The target is the flagellar assembly factor FliW from Carboxydothermus hydrogenoformans.

Target sequence: MFILRLFSPAFGEIEADESQIFSFPEGLPGFSHLKKFLLIRHRDNSPFFFLIAIDEPEIYFILIEPSRLLADYHVELSCEQQGLLHLSEETPVLSLNIVRIPPEAKEMIINLKAPVVFNLQEKIARQIILDADYPVRYPIPLSKVKEKADAGTK

Starting antibody Fv, numbered sequentially along each chain: VH: QVQLVQPGAEVKKPGTSVKLSCKASGGTFSEYAIHWVRQAPGQGLEWIGDIIPVYGTANYAQKFQGRATLTVDKSTSTAYMELSSLRSEDTAVYYCAREDMHWGHKQKWGMDVWGQGTLLTVSS VL: DIVMTQSPDSLAMSLGERVTLNCKASQSVERYLSWYQQKPGQSPKLLIYTASYRATGVPDRFSGSGSATDFTLTISSVQAEDVADYHCQQYWKEPWTFGQGTKLEIK

This is the structural model for those sequences.
């Protein structure tokens, strides 16, 4: 088992294994040069994840798993998008959405239009722009996130 | 440093349309929201809408839905706002402004780069 | 639409005085409020975002506070270059709306 160690100004020293590393063949918008990211769950049963650039660890994103908060949100990929992610019917997939959380804010803004989709088998990921008419700026209370996280322990 | 360059003035007759430009110097628009805000003489600021080229989306205040069209030419880093069926009430300074949509670390919320504005005069 | 109401409409201050400008939202906007400075003949400049954080290059005499519906911009010791219109703006719900502005002058 290979342990990755890196320093991030926001997170300090991080230890993670190779299974948490994802290749982003096209990077992310505005960061197309960043091809490898470390995905860390905030803590057990948290809907929040951090996506940290390995080559520039001062760059990171906050992601949320929307399925625990938004029952009607569905990520439907086109055949082309499935091909870009090397997906088949059996491929395990994780879909997360980038969020904006200003300091001391009681609410967050979720980008529902463009989830980040992870192929958990091949360890590749892409930000996908959905055909469905979802908002780029969807506000949701952080208190609702805490209520869902507590209930999700059931 | 990126700057947003707008032409200084336009004069139009009622019932016509105008296409206002906003050119980015020293940067691109692909990962930014480009906002359009107007200010009638002696009045406050009014949000018209925004366009986010990387997501292929444009959003408009309901007041402007159907009259305003926002586009971007990525090859020239130029944003456009077209306003149709002009009325004298459309006389205003029209600003473009940029919002960072990277949503990563060190993100500032707000429109932190503004063009100098184009004065549109609509009169007979 | 969320209506933003600023007070006073205008004021005149002596150099070095403390200035407080008010902004009230018609419904809660949480902390999703920005302040802009617009000097005569110029475009707006971002001063404060998220109710209380100074934008890059903004002097520390400018501070913001408030949440929900009531917000203030404070200039601790007003300078001659602070002559401007000041606008608050909510970015909680579209359409994004601005207050009508407060004009600051020096006596």
């Amino acid at each position: 088992m290979f342990i990755l160690r890196l320093f991030s100004p926001a997170f300090g020293e991080i230890e993670a294994d190779e299974s948490q590393i994802f290749s982003f063949p096209e990077g992310l918008p505005g960061f197309s040069h960043l091809k490898k990211f470390l995905l860390i769950r905030h803590r057990d049963n948290s809907p929040f994840f951090f996506l940290i650039a390995i080559d520039e660890p001062e760059i990171y994103f906050i992601l949320i798993e929307p399925s625990r908060l938004l029952a009607d949100y569905h990520v439907e990929l086109s055949c082309e998008q499935q091909g870009l992610l090397h997906l088949s019917e059996e491929t395990p997939v994780l879909s997360l959405n980038i969020v904006r959380i200003p300091p001391e804010a009681k609410e967050m803004i979720i980008n529902l239009k463009a989830p980040v989709v992870f192929n958990l088998q091949e360890k590749i990921a892409r930000q996908i722009i959905l055909d469905a008419d979802y908002p780029v700026r969807y506000p949701i209370p952080l208190s609702k996130v805490k209520e869902k996280a507590d209930a999700g322990t059931k | 440093q990126v700057q947003l360059v707008q032409p200084g003035a336009e004069v139009k007759k009622p019932g016509t349309s105008v296409k206002l430009s906003c050119k980015a110097s020293g940067g691109t628009f692909s990962e930014y929201a480009i906002h359009w805000v107007r200010q009638a003489p002696g009045q406050g600021l009014e949000w018209i809408g925004d366009i986010i080229p990387v997501y292929g989306t444009a959003n408009y205040a309901q007041k402007f839905q159907g009259r305003a069209t926002l586009t971007v030419d990525k090859s020239t880093s130029t944003a456009y706002m077209e306003l149709s069926s002009l009325r004298s009430e459309d006389t205003a300074v029209y600003y473009c402004a940029r919002e960072d949509m990277h949503w990563g670390h060190k993100q500032k919320w707000g429109m932190d780069v503004w063009g100098q504005g184009t004065l549109l005069t609509v009169s007979s | 639409d969320i209506v933003m109401t600023q007070s006073p409409d205008s004021l005149a201050m002596s150099l070095g005085e403390r200035v407080t400008l008010n902004c009230k939202a018609s419904q809660s906007v949480e902390r999703y409020l920005s302040w802009y400075q617009q000097k005569p003949g110029q475009s707006p400049k971002l001063l404060i975002y998220t109710a209380s954080y100074r934008a890059t290059g903004v002097p520390d005499r400018f501070s913001g506070s408030g949440s929900a519906t009531d917000f203030t911009l404070t200039i601790s010791s007003v300078q001659a270059e602070d002559v401007a219109d000041y606008h608050c703006q909510q970015y909680w719900k579209e359409p994004w709306t601005f207050g009508q502005g407060t004009k600051l002058e020096i006596k």

All structures and outcomes here come from computation, and none has been measured in an experiment.

## VL T50F

VL Thr50, in CDR-L2, only grazes the target's Pro102 and Pro103. What does T50F do to target engagement?

It probably weakens it. The candidate cannot be placed reliably on FliW, so its contacts are unknown, but a large ring may not fit beside the prolines.

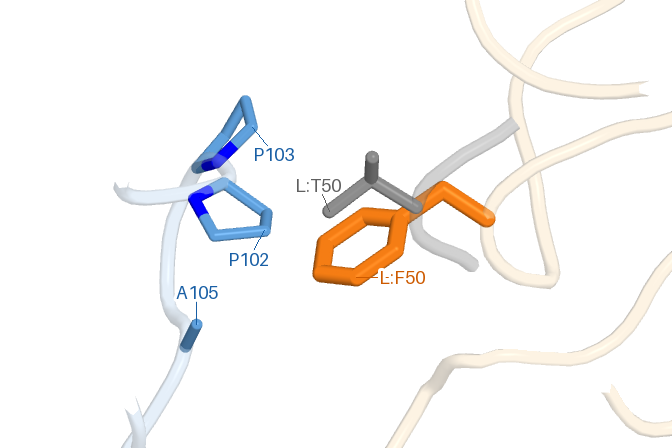
VL T50F near target Pro102, Pro103 and Ala105, with the old side chain gray, the new one orange and the target's residues blue. Dashes in these pictures mark polar contacts in a single prediction; some don't hold up in repeat predictions, and the text doesn't count them.

## VL T50S

T50S removes a methyl group from the same threonine beside the target's prolines. Would that be a step backward?

No, the prediction is more like standing still, and threonine stays. VL Ser50 just brushes target Pro102, and the methyl group seems to contribute little.

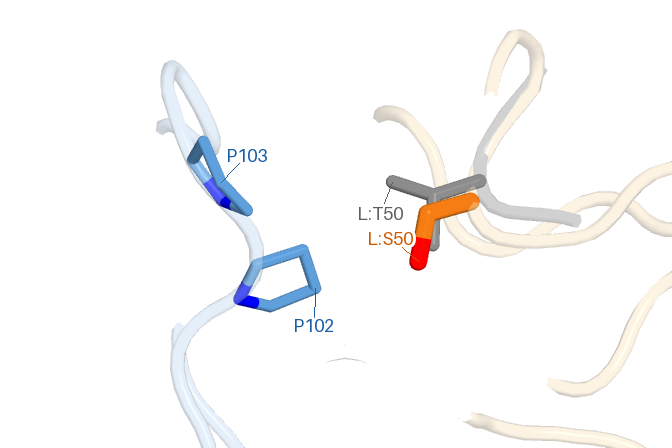
VL T50S near target Pro102 and Pro103.

## VL T50D

T50D puts a negative charge at this lightly touching position. Does the candidate bind less well than the working design?

No, it is predicted to bind far better and becomes the working design. VL Asp50 rests against target Pro102 and forms a salt bridge with target Arg100, which gives up its bridge to VH Glu99. Since similarly small serine changes little, the charge is the likely source of the gain.

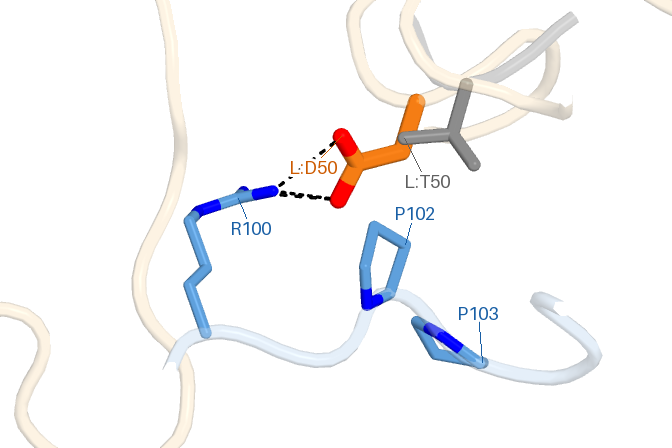
VL T50D with target Arg100, Pro102 and Pro103.

## VH H102M and VL D50Y

VH His102, in CDR-H3, lies against the target loop of Pro29, Gly30 and Phe31, while VL Asp50 pairs with target Arg100. Do H102M and D50Y make the antibody stick better?

No, predicted binding is far worse, and both are dropped. No trustworthy arrangement of the complex emerges. Trading the acid for a bulky ring is a plausible cause, though the methionine may share the blame.

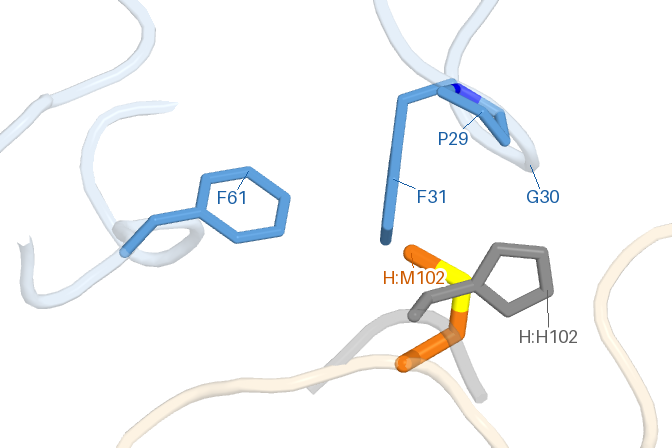
VH H102M with target Pro29, Gly30, Phe31 and Phe61.

## VH E31V and V54L

VH Glu31, in CDR-H1, touches target Pro29, and VH Val54, in CDR-H2, scarcely reaches target Pro29 and Ile129. Would you expect E31V with V54L to destabilise the complex?

No, stability likely stays the same, and neither is kept. VH Val31 meets target Pro29 and Gly30, VH Leu54 sits against target Pro29 and Ile129, and VH Lys106 gains a salt bridge to target Glu58. Added contacts do not guarantee a better design.

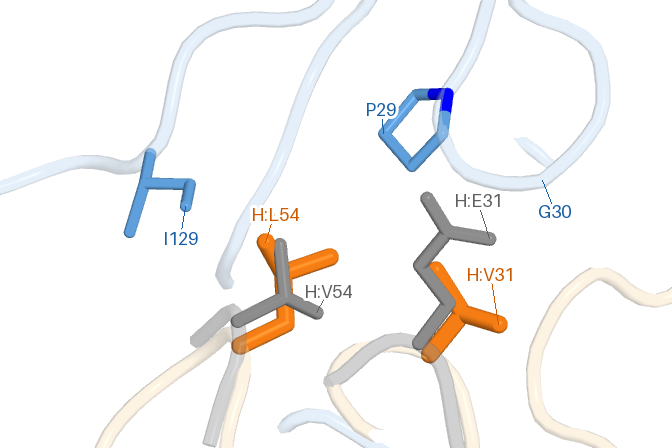
VH E31V and V54L with target Pro29, Gly30 and Ile129.

## VH V54L and VL W92H

VL Trp92, in CDR-L3, leans on target Glu107 and Pro139. How does engagement respond to W92H together with V54L at the loosely fitting VH Val54?

It probably does not change, so the working design stands. VH Leu54 again reaches target Pro29 and Ile129. VL His92 makes a hydrogen bond to target Glu107, which may offset the lost tryptophan packing.

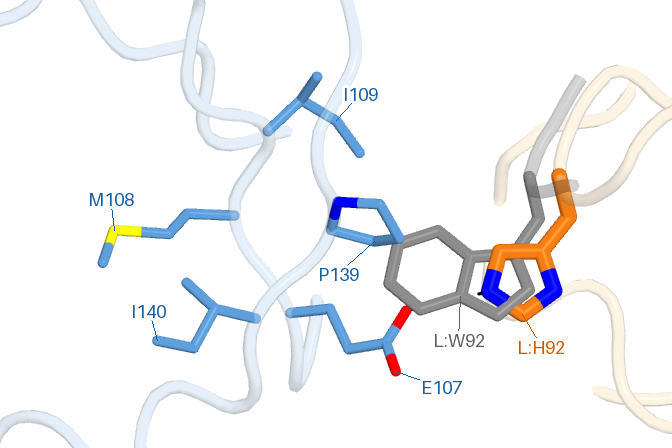
VL W92H with target Glu107, Pro139 and neighbouring residues.

## VH V54I and H105S

VH His105, in CDR-H3, forms a backbone-to-backbone hydrogen bond with target Tyr60, and VH Val54 still skims target Pro29 and Ile129. Would V54I with H105S be a step backward?

No, it is a predicted step forward, and both carry on. VH Ile54 settles against target Pro29. VH Ser105 keeps the backbone pairing, touches target Tyr60 and adds hydrogen bonds to the target backbone at Glu58 and Tyr60. A small hydroxyl side chain plausibly suits this strand, but neither replacement is tested alone.

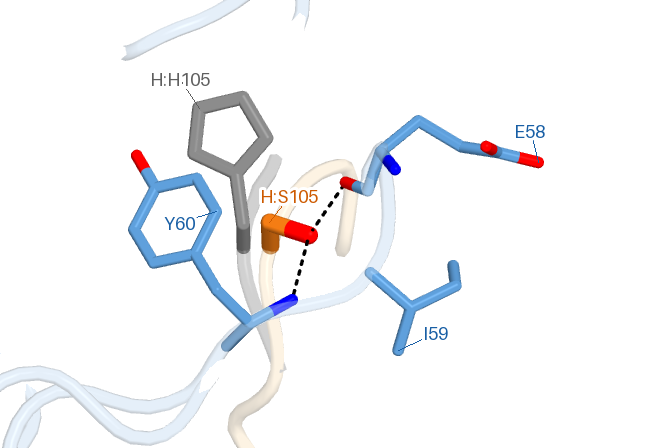
VH H105S with target Glu58, Ile59 and Tyr60.

## VH Y55M

VH Tyr55, in CDR-H2, hydrogen-bonds to target Asn111 and nestles among target Ala114, Ile129 and Val136. Does the Y55M candidate bind less well than the working design?

Yes, modelled binding is weaker, so tyrosine stays. VH Met55 touches target Lys113, Ala114 and Val136 but loses the hydrogen bond and the contact with target Ile129. The salt bridge from VL Glu94 to target Arg137 also disappears. The site seems to prefer a ring with a polar tip.

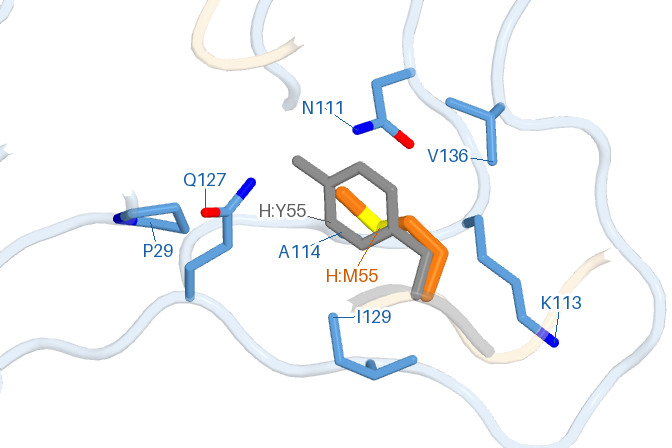
VH Y55M among target residues including Asn111, Lys113, Ala114, Ile129 and Val136.

## VH H35A and VL W92S

VH His35, in CDR-H1, lies at the fringe of target Arg137, while VL Trp92 covers target Glu107 and Pro139. Would you expect H35A with W92S to destabilise the complex?

Yes, the complex is likely much less stable, and the pair is discarded. Neither small residue holds a lasting contact, and VH Ile52 and VH His102 lose touch with target Val136 and Phe31, respectively. Removing bulk may loosen the wider interface, though each replacement's share is unknown.

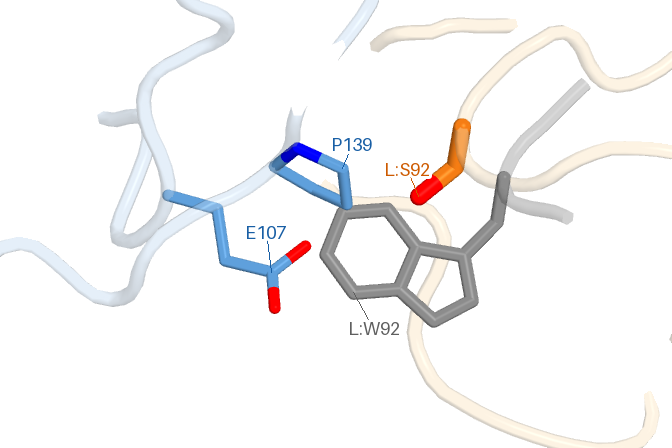
VL W92S with target Glu107 and Pro139.

## VH I52V and VL W96Q

VH Ile52, in CDR-H2, contacts target Val136, and VL Trp96, in CDR-L3, lies against target Arg137. In your view, do I52V and W96Q improve the grip?

No, computed binding worsens, and neither is kept. VH Val52 only grazes target Arg137, VL Gln96 finds no steady partner, and VL Asp50 loses its bridge to target Arg100. Reduced packing from either replacement could be responsible.

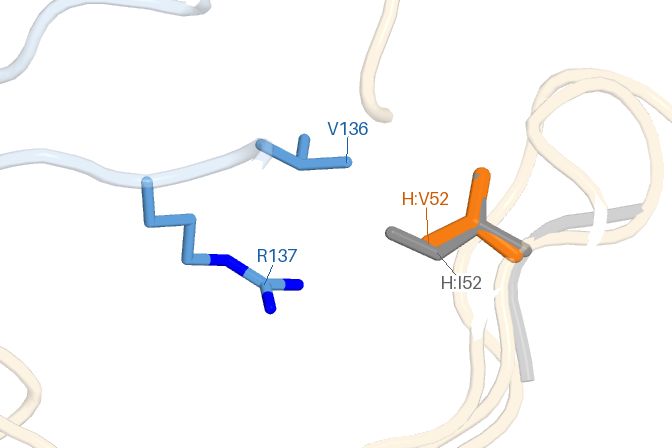
VH I52V with target Val136 and Arg137.

## VL E30D and W92Y

VL Glu30, in CDR-L1, hydrogen-bonds to the backbone of target Lys106 but sits near the like charge of target Glu107. VL Trp92 rests on that same glutamate and target Pro139. What do E30D and W92Y mean for engagement?

It is probably stronger, and both join the working design. VL Asp30 hydrogen-bonds to the target backbone at Lys106 and Glu107, and its shorter reach may ease repulsion. VL Tyr92 preserves the packing and adds a hydrogen bond to target Glu107. Either or both could supply the gain.

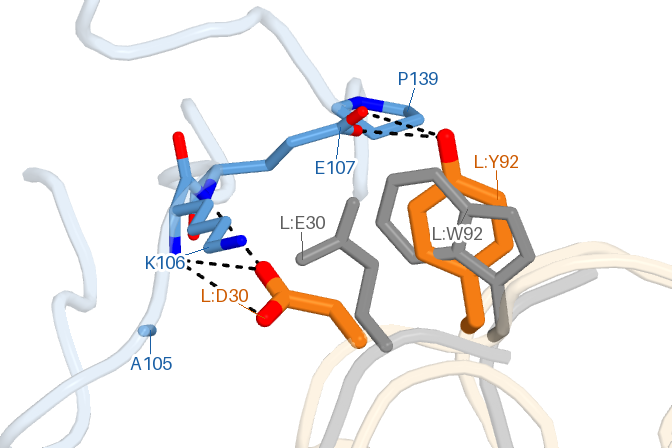
VL E30D and W92Y with target Ala105, Lys106, Glu107 and Pro139.

## VH T57E and W103H

VH Thr57, in CDR-H2, touches target Lys113. VH Trp103, in CDR-H3, spans target Ile98 to Arg100, Ile109 to Asn111, and Arg137. Would T57E with W103H be a step backward?

Yes, predicted binding worsens sharply, and both are set aside. VH His103 contacts only target Arg100. VH Glu57 forms a salt bridge with target Lys113 but also approaches target Asp133. Lost packing and charge repulsion may both contribute.

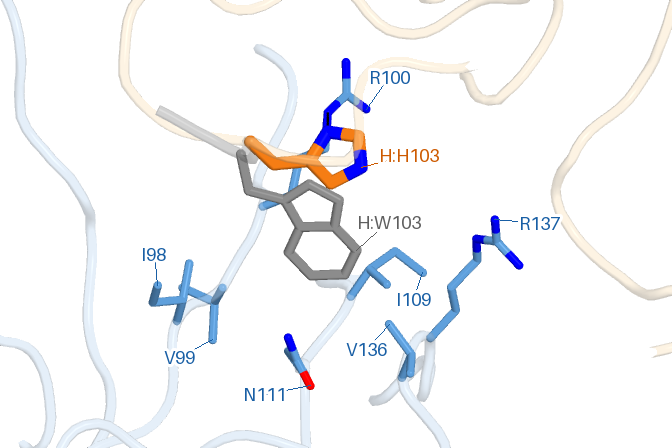
VH W103H with target residues including Ile98, Arg100, Ile109 and Arg137.

## VH W103Y

W103Y alone exchanges that broadly engaged tryptophan for tyrosine. Does this candidate bind less well?

No, it is expected to bind about as well, though tryptophan is retained. VH Tyr103 touches only target Ile98 and Arg100, so the contacts do not readily explain the tolerance. A large aromatic ring may be enough.

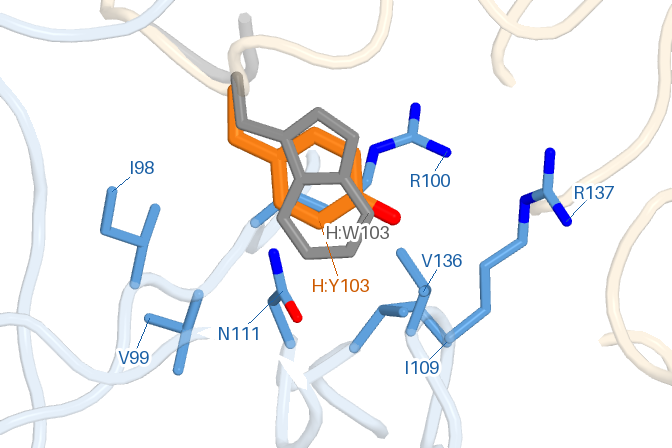
VH W103Y with target residues including Ile98, Arg100 and Ile109.

## VL Y91D

VL Tyr91, in CDR-L3, makes glancing contact with target Arg100. Does Y91D make the antibody stick better?

No, predicted binding stays roughly where it was, and the replacement is not adopted. VL Asp91 forms a salt bridge with target Arg100, but that arginine already pairs with VL Asp50, so another acid may add little.

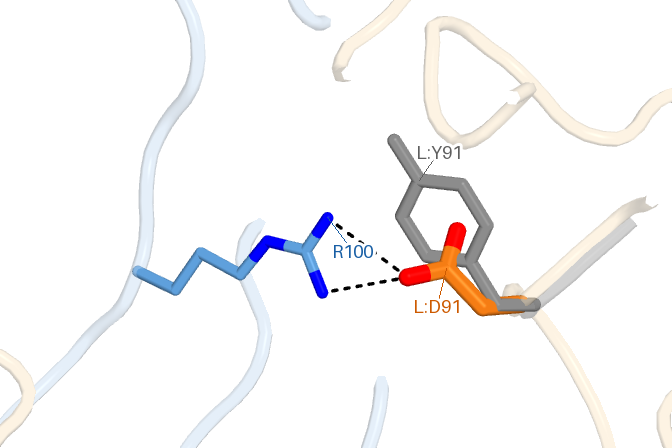
VL Y91D with target Arg100.

## The resulting design

The best design overall carries VH V54I and H105S with VL E30D, T50D and W92Y. Its interface is modelled with confidence, and it is predicted to bind far better than the start.

Its sequence: VH: QVQLVQPGAEVKKPGTSVKLSCKASGGTFSEYAIHWVRQAPGQGLEWIGDIIPIYGTANYAQKFQGRATLTVDKSTSTAYMELSSLRSEDTAVYYCAREDMHWGSKQKWGMDVWGQGTLLTVSS VL: DIVMTQSPDSLAMSLGERVTLNCKASQSVDRYLSWYQQKPGQSPKLLIYDASYRATGVPDRFSGSGSATDFTLTISSVQAEDVADYHCQQYYKEPWTFGQGTKLEIK

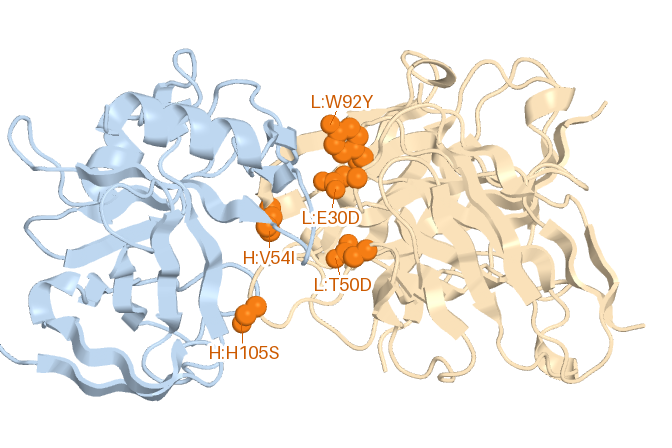
The whole final complex, with FliW pale blue, the antibody pale orange and the side chains that differ from the start as orange spheres.

The predictions favor meeting the target's arginines with acids and aromatic rings. For target Arg100, that means aspartate at VL 50, the clearest single gain, and tryptophan or tyrosine at VH 103. Target Arg137 pairs with VH Asp50, VH Glu99 and VL Glu94, with VL Trp96 alongside. Near target Asn111, tyrosine is preferred over methionine at VH 55.

On the less direct evidence of paired replacements, the predictions also favor serine at VH 105 and aspartate at VL 30 to hydrogen-bond with the target's backbone, isoleucines at VH 52 and 54, and a ring such as tyrosine at VL 92. They argue against a bulky ring at VL 50 and against shrinking several interface side chains together, and they suggest caution with acids near the target's own negative charges.